Q: The target is bacterial large ribosomal subunit protein uL23: MISSYDIVRTLLRTEKGTHIEPERKYLFQVSKAANKVQIKKAVEEIYSVKVQDVNTGILPGKQKRVRQEYGYTPDWKKAIVTLKEGFKIDVT

The starting nanobody, numbered sequentially, is: QVQLQESGGGLVQAGGSLRLSCAASGSTVSTNNVTWYRQAPGKQREWVATMFSSGRLDYASSVEGRFTLSRDNAKNTVYLQMNSLKPEDTAVYYCNLVKGGTQYWGQGTQVTVSS

In silico complex, binder last:
Amino acid sequence: MISSYDIVRTLLRTEKGTHIEPERKYLFQVSKAANKVQIKKAVEEIYSVKVQDVNTGILPGKQKRVRQEYGYTPDWKKAIVTLKEGFKIDVT
Amino acid sequence: QVQLQESGGGLVQAGGSLRLSCAASGSTVSTNNVTWYRQAPGKQREWVATMFSSGRLDYASSVEGRFTLSRDNAKNTVYLQMNSLKPEDTAVYYCNLVKGGTQYWGQGTQVTVSS
């Protein structure tokens, strides 16, 4: 069984990631193979929150080439996860 | 408010065992997700195992079969029983509790496995 932790790796605390947090949007590094449904369920389970929407894309700053001339492609991608009103993800 | 205290780390020979404890105050371990992470010098923090509020237990593949989560609700404490320890398990082990989207971390306890 694939764990939610195999799907969602890290909440990215970059300047861009933290900038969108007031809009209930959080930037995650997620499995390249994960679809939006899997990401939603994983974030909800790991962080005890409710997800409104998930948007996925290529992780900024990848250094490896698609053709593998310099190595293999990363196993991870980015996702912007929007939480339902009343929910936040925080660290104290 | 919420505070986590890890204990039980130490030096042990390969093949040995240790039991880590994560004692919580300000929140209950039985109604929240409690997770163990570890971090070796120069490496990223690595997920080890989670006890979900539902009671479900998930383990990283590198520790499955060797590490076991348990809980004592009266002491508000989660345990990580680590058996068949290997030098690769050497790290600072951190306890994490998630309550309503907020993460709380303990200070960590050092585990060192000598060959």
């Amino acid at each position: 069984m694939i764990s939610s932790y195999d799907i969602v790796r890290t909440l990215l605390r970059t300047e861009k990631g933290t900038h969108i947090e007031p809009e209930r949007k959080y930037l995650f590094q997620v499995s390249k193979a994960a679809n939006k449904v899997q990401i939603k369920k994983a974030v909800e389970e790991i962080y005890s929150v409710k997800v409104q929407d998930v948007n996925t894309g290529i992780l900024p700053g990848k250094q490896k080439r698609v053709r593998q001339e310099y190595g293999y492609t990363p196993d991870w991608k980015k996702a912007i996860v929007t939480l339902k009103e009343g929910f936040k993800i925080d660290v104290t | 408010q919420v505070q986590l205290q890890e204990s039980g780390g130490g030096l042990v020979q390969a093949g040995g065992s240790l039991r880590l404890s994560c004692a919580a105050s300000g929140s209950t371990v039985s109604t929240n997700n409690v997770t163990w992470y570890r971090q070796a010098p120069g490496k990223q923090r690595e997920w080890v195992a989670t006890m979900f509020s539902s009671g479900r237990l998930d383990y990283a593949s590198s520790v499955e079969g060797r590490f076991t989560l348990s809980r004592d609700n009266a002491k508000n404490t989660v345990y990580l029983q680590m058996n068949s320890l290997k030098p690769e398990d050497t790290a600072v082990y951190y306890c994490n509790l998630v309550k309503g989207g907020t993460q709380y971390w303990g200070q960590g306890t050092q585990v060192t496995v000598s060959s």

Every structure and binding outcome here is a prediction, with no measurement behind it.

What does F52I+R56K do? In the binder's CDR2, F52 rests against target Y5 and E45, and R56 forms a salt bridge with E45.

A: It is computed to be strongly unfavorable, with no reliable binding pose. Lysine keeps the charge, so side-chain shape may matter at either position.

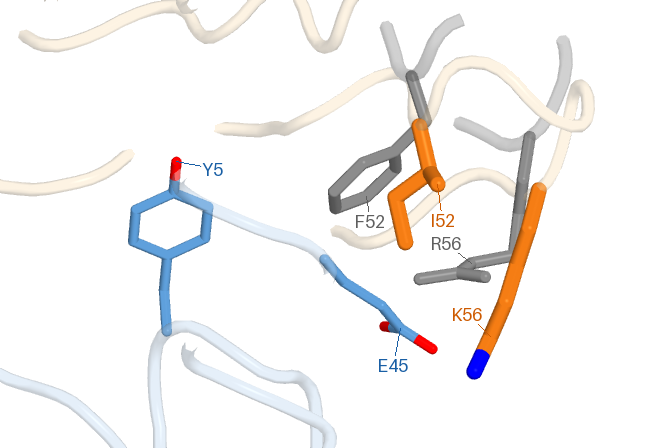
F52I+R56K near target Y5 and E45, with old side chains gray, new ones orange and target residues blue. Each close-up shows one of several predicted models, with close polar atoms joined by dashes; the description keeps to bonds found in a majority of the models.

Q: And F52Y alone, at that contact with target Y5 and E45?

A: This too is computed to be strongly unfavorable, and the placement becomes uncertain. The added hydroxyl may be costly to accommodate.

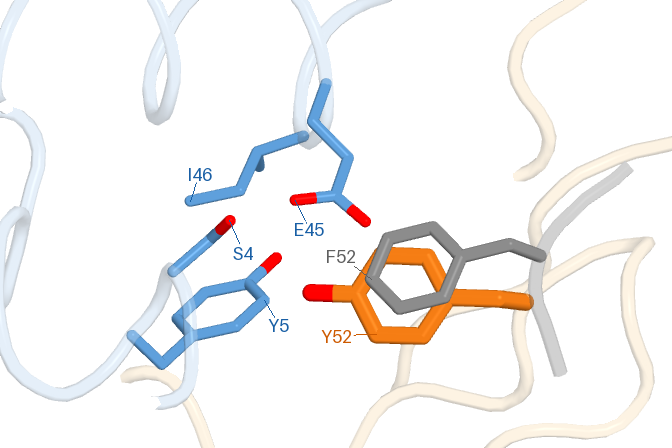
F52Y beside target S4, Y5, E45 and I46.

Q: What about T50A+G101L? T50 in CDR2 touches and hydrogen-bonds to target Y5, while G101 in CDR3 makes backbone hydrogen bonds with target Y47 and D90.

A: The pair is computed to be very unfavorable, leaving no dependable pose. Alanine removes a hydroxyl and leucine may crowd the backbone pairing; either could be responsible.

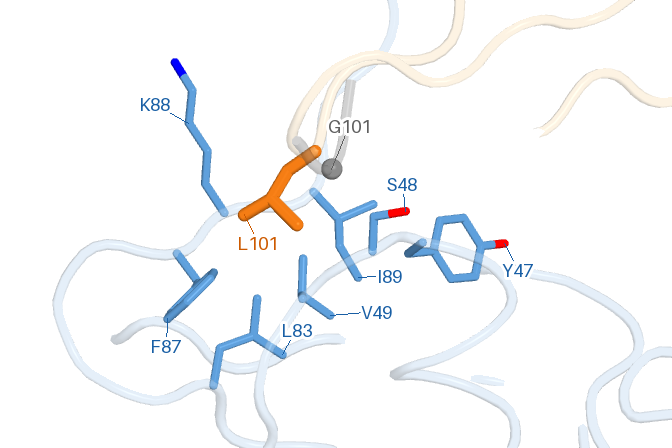
G101L overlaid on the earlier pose, near target Y47, S48, V49 and K88.

Q: D58R+Y104R? CDR2's D58 hydrogen-bonds to target S3, and CDR3's Y104 lies against target T92.

A: It is computed to be unfavorable, and the binder cannot be placed reliably. Long, positive side chains may suit these small polar partners poorly.

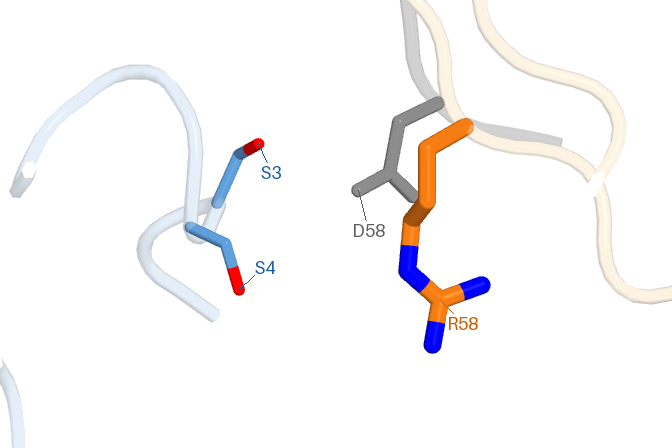
D58R beside target S3 and S4.

Q: F52G+R56G removes the ring on target Y5 and the salt bridge to E45. What follows?

A: The result is computed to be unfavorable. The binder sits differently, with G52 grazing target G86 and F87, and G56 bonding backbone to backbone with G86. The removed side chains probably helped hold the original orientation.

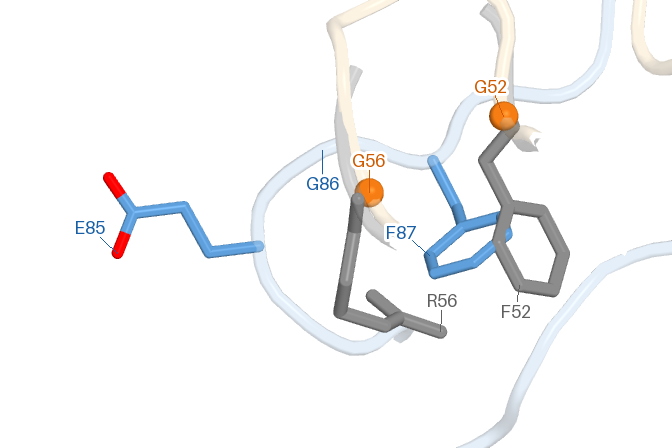
F52G+R56G near target E85, G86 and F87, with the old binder overlaid on the new pose.

Q: How does T102G fare, where CDR3 leans on target D90?

A: It is computed to be unfavorable. Glycine only brushes D90, and neighboring Q103 loses its packing on target V91 and its backbone bonds to D90 and T92. Threonine's branched side chain may keep this stretch extended for pairing.

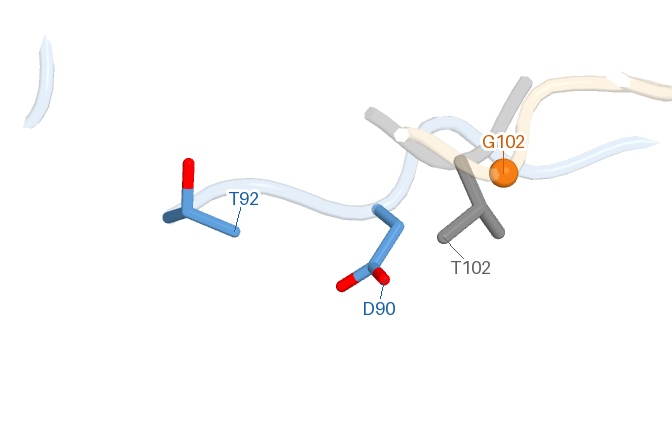
T102G beside target D90 and T92.

Q: F52R+V98A? F52 contacts target Y5 and E45, and CDR3's V98 sits against target Y47.

A: Together they are computed to be strongly unfavorable, with no settled pose. Both reduce nonpolar surface facing a tyrosine, a plausible cause.

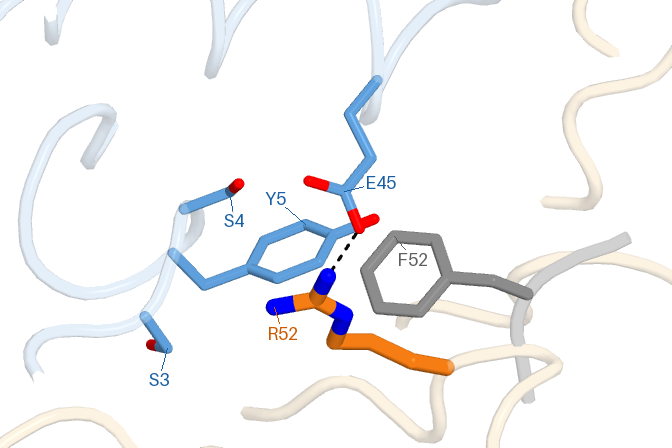
F52R beside target S3, S4, Y5 and E45.

Q: And T31R+G100P? T31 in CDR1 has no consistent partner, while G100 in CDR3 skims target Y47, S48 and K88.

A: This variant is computed to be unfavorable and yields no trustworthy pose. Proline might distort the loop beside G101, though the arginine's effect cannot be excluded.

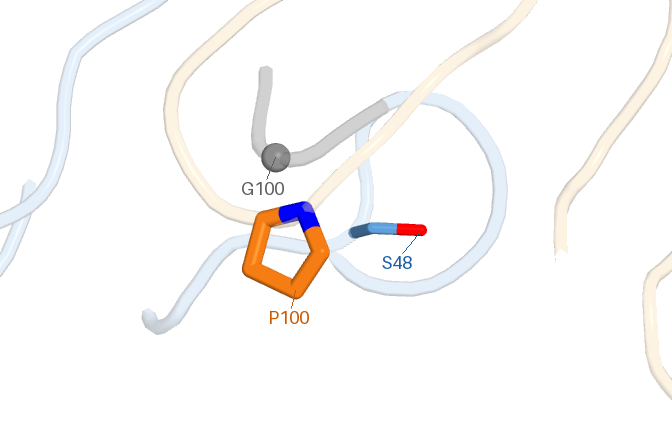
G100P beside target S48.

Q: What about G100T+Q103V? G100 has only those light contacts; Q103 lies against target Y47 and V91 and pairs with the D90 and T92 backbone.

A: It is computed to be favorable and becomes the incumbent, the design to beat. T100 reaches target F87, and V103 keeps the Y47, V91 and D90 contacts, although the T92 bond and Y104's packing on T92 disappear. Both new residues favor extended backbones, and valine suits nonpolar neighbors, but neither earns the credit alone.

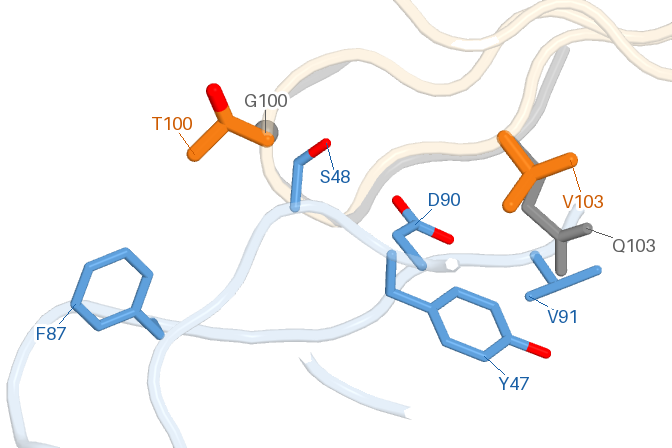
G100T+Q103V among target Y47, S48, F87, D90 and V91.

Q: R56H+G101S alters the salt bridge to target E45 and the glycine pairing with target Y47 and D90. What happens?

A: Against the new incumbent, it is computed to be very unfavorable, with the placement unresolved. Histidine is shorter and mostly uncharged, and even serine may be too large at 101.

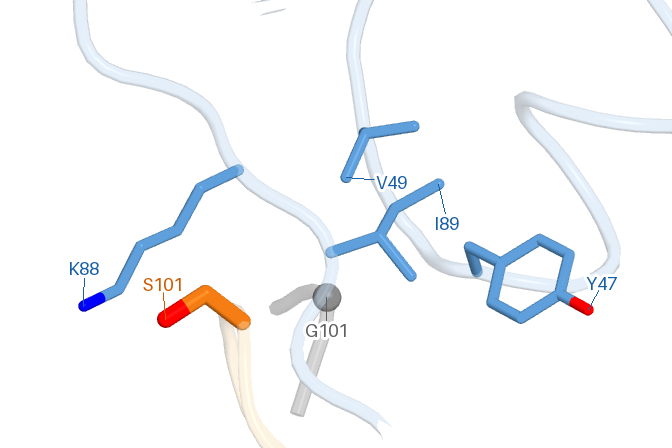
G101S overlaid on the earlier pose, near target Y47, V49, K88 and I89.

Q: T100I+G101T? T100 touches target F87, next to that same backbone-bonded glycine.

A: Again the change is computed to be strongly unfavorable, and no credible pose emerges. Every replacement of G101 so far has fared badly, suggesting a tight space, though each came with another change.

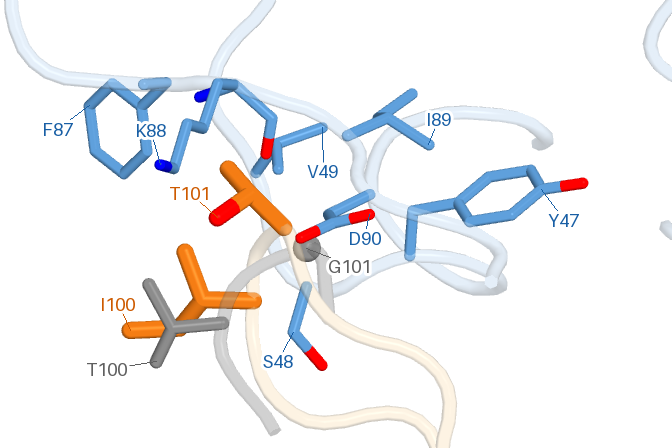
T100I+G101T overlaid on the earlier pose, near target Y47, F87, K88 and D90.

Q: What of S53K+S54T, at two CDR2 serines without consistent target contacts?

A: The pair is computed to be favorable and is carried forward. K53 just reaches target S48, while T54 finds no regular partner. So little contact does not explain the gain.

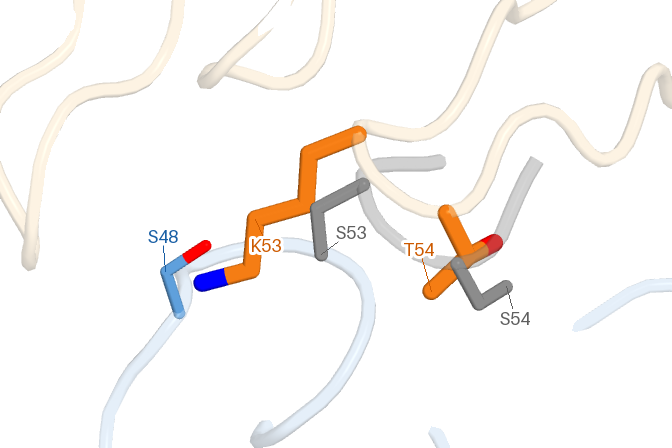
S53K+S54T near target S48.

Q: How does F52L do, replacing the ring against target Y5 and E45?

A: This replacement is computed to be favorable, giving a new incumbent. Leucine packs against E45 only, and T50 loses its hydrogen bond to Y5. However, K53 now hydrogen-bonds to target S48 and V103 pairs with the T92 backbone, although D58 comes close to the like-charged E45. A smaller nonpolar side chain may let both loops settle better.

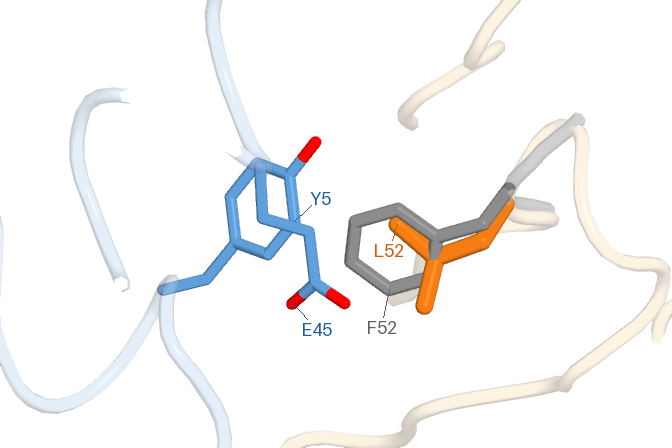
F52L beside target Y5 and E45.

Q: N33Y+K53N? CDR1's N33 hydrogen-bonds to the backbone of target E45 and I46, and K53 to target S48.

A: It is computed to be strongly unfavorable, without a convincing pose. Tyrosine probably cannot reproduce the small amide's bonds, and asparagine may fall short of S48.

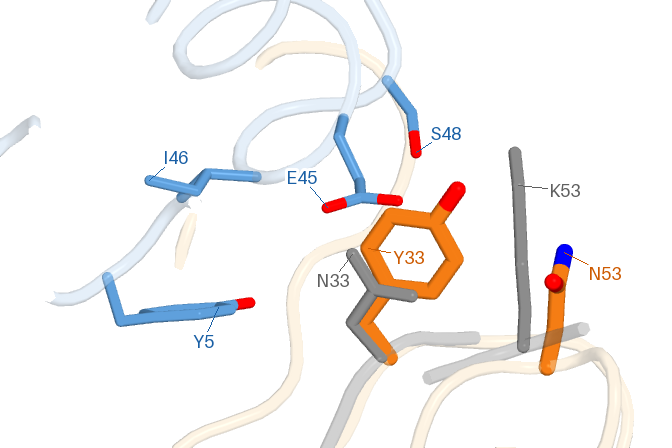
N33Y+K53N overlaid on the earlier pose, near target Y5, E45, I46 and S48.

Q: And V98A+G101D, where V98 meets target Y47 and G101 pairs with Y47 and D90?

A: These are computed to be very unfavorable, leaving the pose in doubt. Alanine offers Y47 less surface, while aspartate may bring both crowding and a poorly solvated charge.

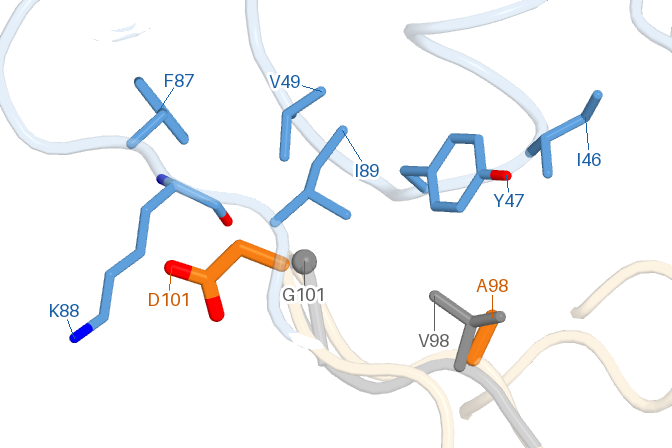
V98A+G101D overlaid on the earlier pose, near target Y47, V49, F87 and I89.

Q: N33L+V103T? N33 bonds to the target's E45 and I46 backbone; V103 nestles against target Y47 and V91 and bonds to D90 and T92.

A: The combination is computed to be strongly unfavorable, with no reliable placement. Leucine's side chain cannot hydrogen-bond, and threonine puts a hydroxyl into a nonpolar contact, so both could contribute.

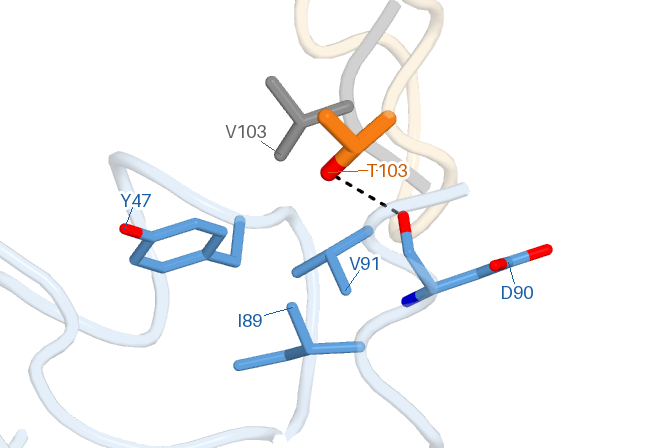
V103T beside target Y47, I89, D90 and V91.

Q: What does T35A do to CDR1, where threonine hydrogen-bonds to target Y5?

A: It is computed to be roughly neutral, so the incumbent stays. Alanine makes only faint contact with Y5, suggesting that the bond adds little.

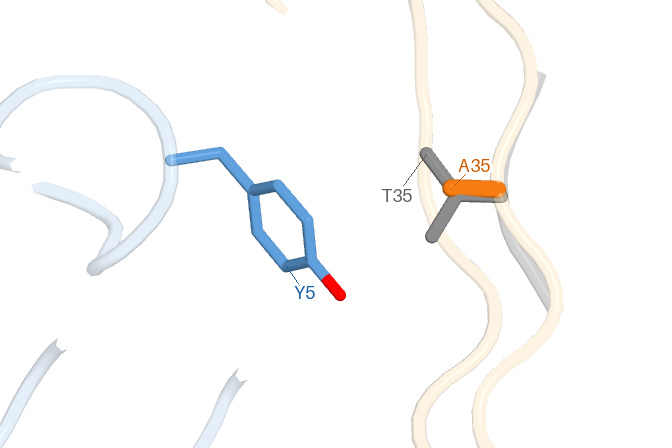
T35A beside target Y5.

Q: And D58T? D58 touches and hydrogen-bonds to target S3, but lies near negative E45.

A: This is also computed to be about neutral and is not kept. Threonine lightly contacts target S3 and Y5. Relief from repulsion may offset the lost bond, or neither may matter much.

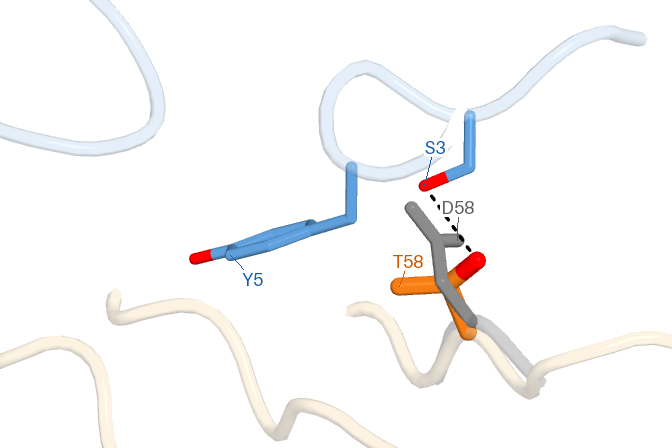
D58T beside target S3 and Y5.

Q: What about L52Y+V103L? L52 rests on target E45, and V103 holds Y47 and V91 while bonding to D90 and T92.

A: It is computed to be strongly unfavorable. Y52 touches Y5 and E45, T50 regains its Y5 bond, T100 packs against target F87, and D58 is no longer close to E45. L103 keeps Y47, V91 and D90 but loses T92, while K53's bond to target S48 and framework W47's contact with target S3 vanish. The larger residues may shift the binder, and tyrosine at 52 has already fared badly alone.

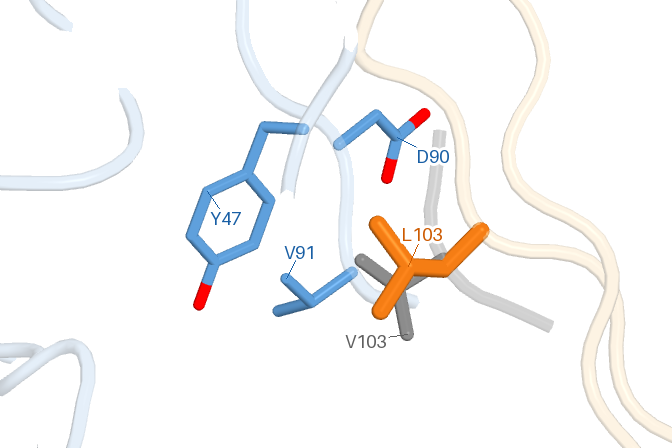
V103L beside target Y47, D90 and V91.

Q: Which design is best overall?

A: The one carrying F52L+S53K+S54T+G100T+Q103V, which is computed to be far more favorable than the start and has a confidently predicted interface: QVQLQESGGGLVQAGGSLRLSCAASGSTVSTNNVTWYRQAPGKQREWVATMLKTGRLDYASSVEGRFTLSRDNAKNTVYLQMNSLKPEDTAVYYCNLVKTGTVYWGQGTQVTVSS

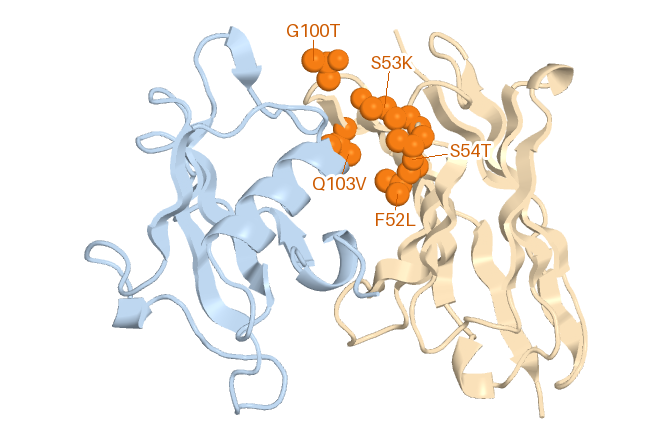
The final complex, with the target pale blue, the binder pale orange and side chains that differ from the start as orange spheres.

Q: What does this target want from a binder?

A: The predictions favor a CDR3 that pairs backbone to backbone with target Y47, D90 and T92. That means glycine at binder position 101, threonine rather than glycine at 102, and compact nonpolar valines at 98 and 103 against target Y47, with V103 also meeting V91.

Around target E45, they favor N33's small amide bonding to the backbone, R56's salt bridge, and leucine at 52, with K53 reaching target S48. Binder W47 and T50 cover target Y5, while the hydrogen bonds from T35 and D58 each appear dispensable.

The clearest things to avoid are tyrosine at 52 and glycine at 102, each tested alone. Any side chain at 101, loss of the amide at 33 or the arginine at 56, and alanine at 98 also look risky, though that evidence comes only from paired replacements.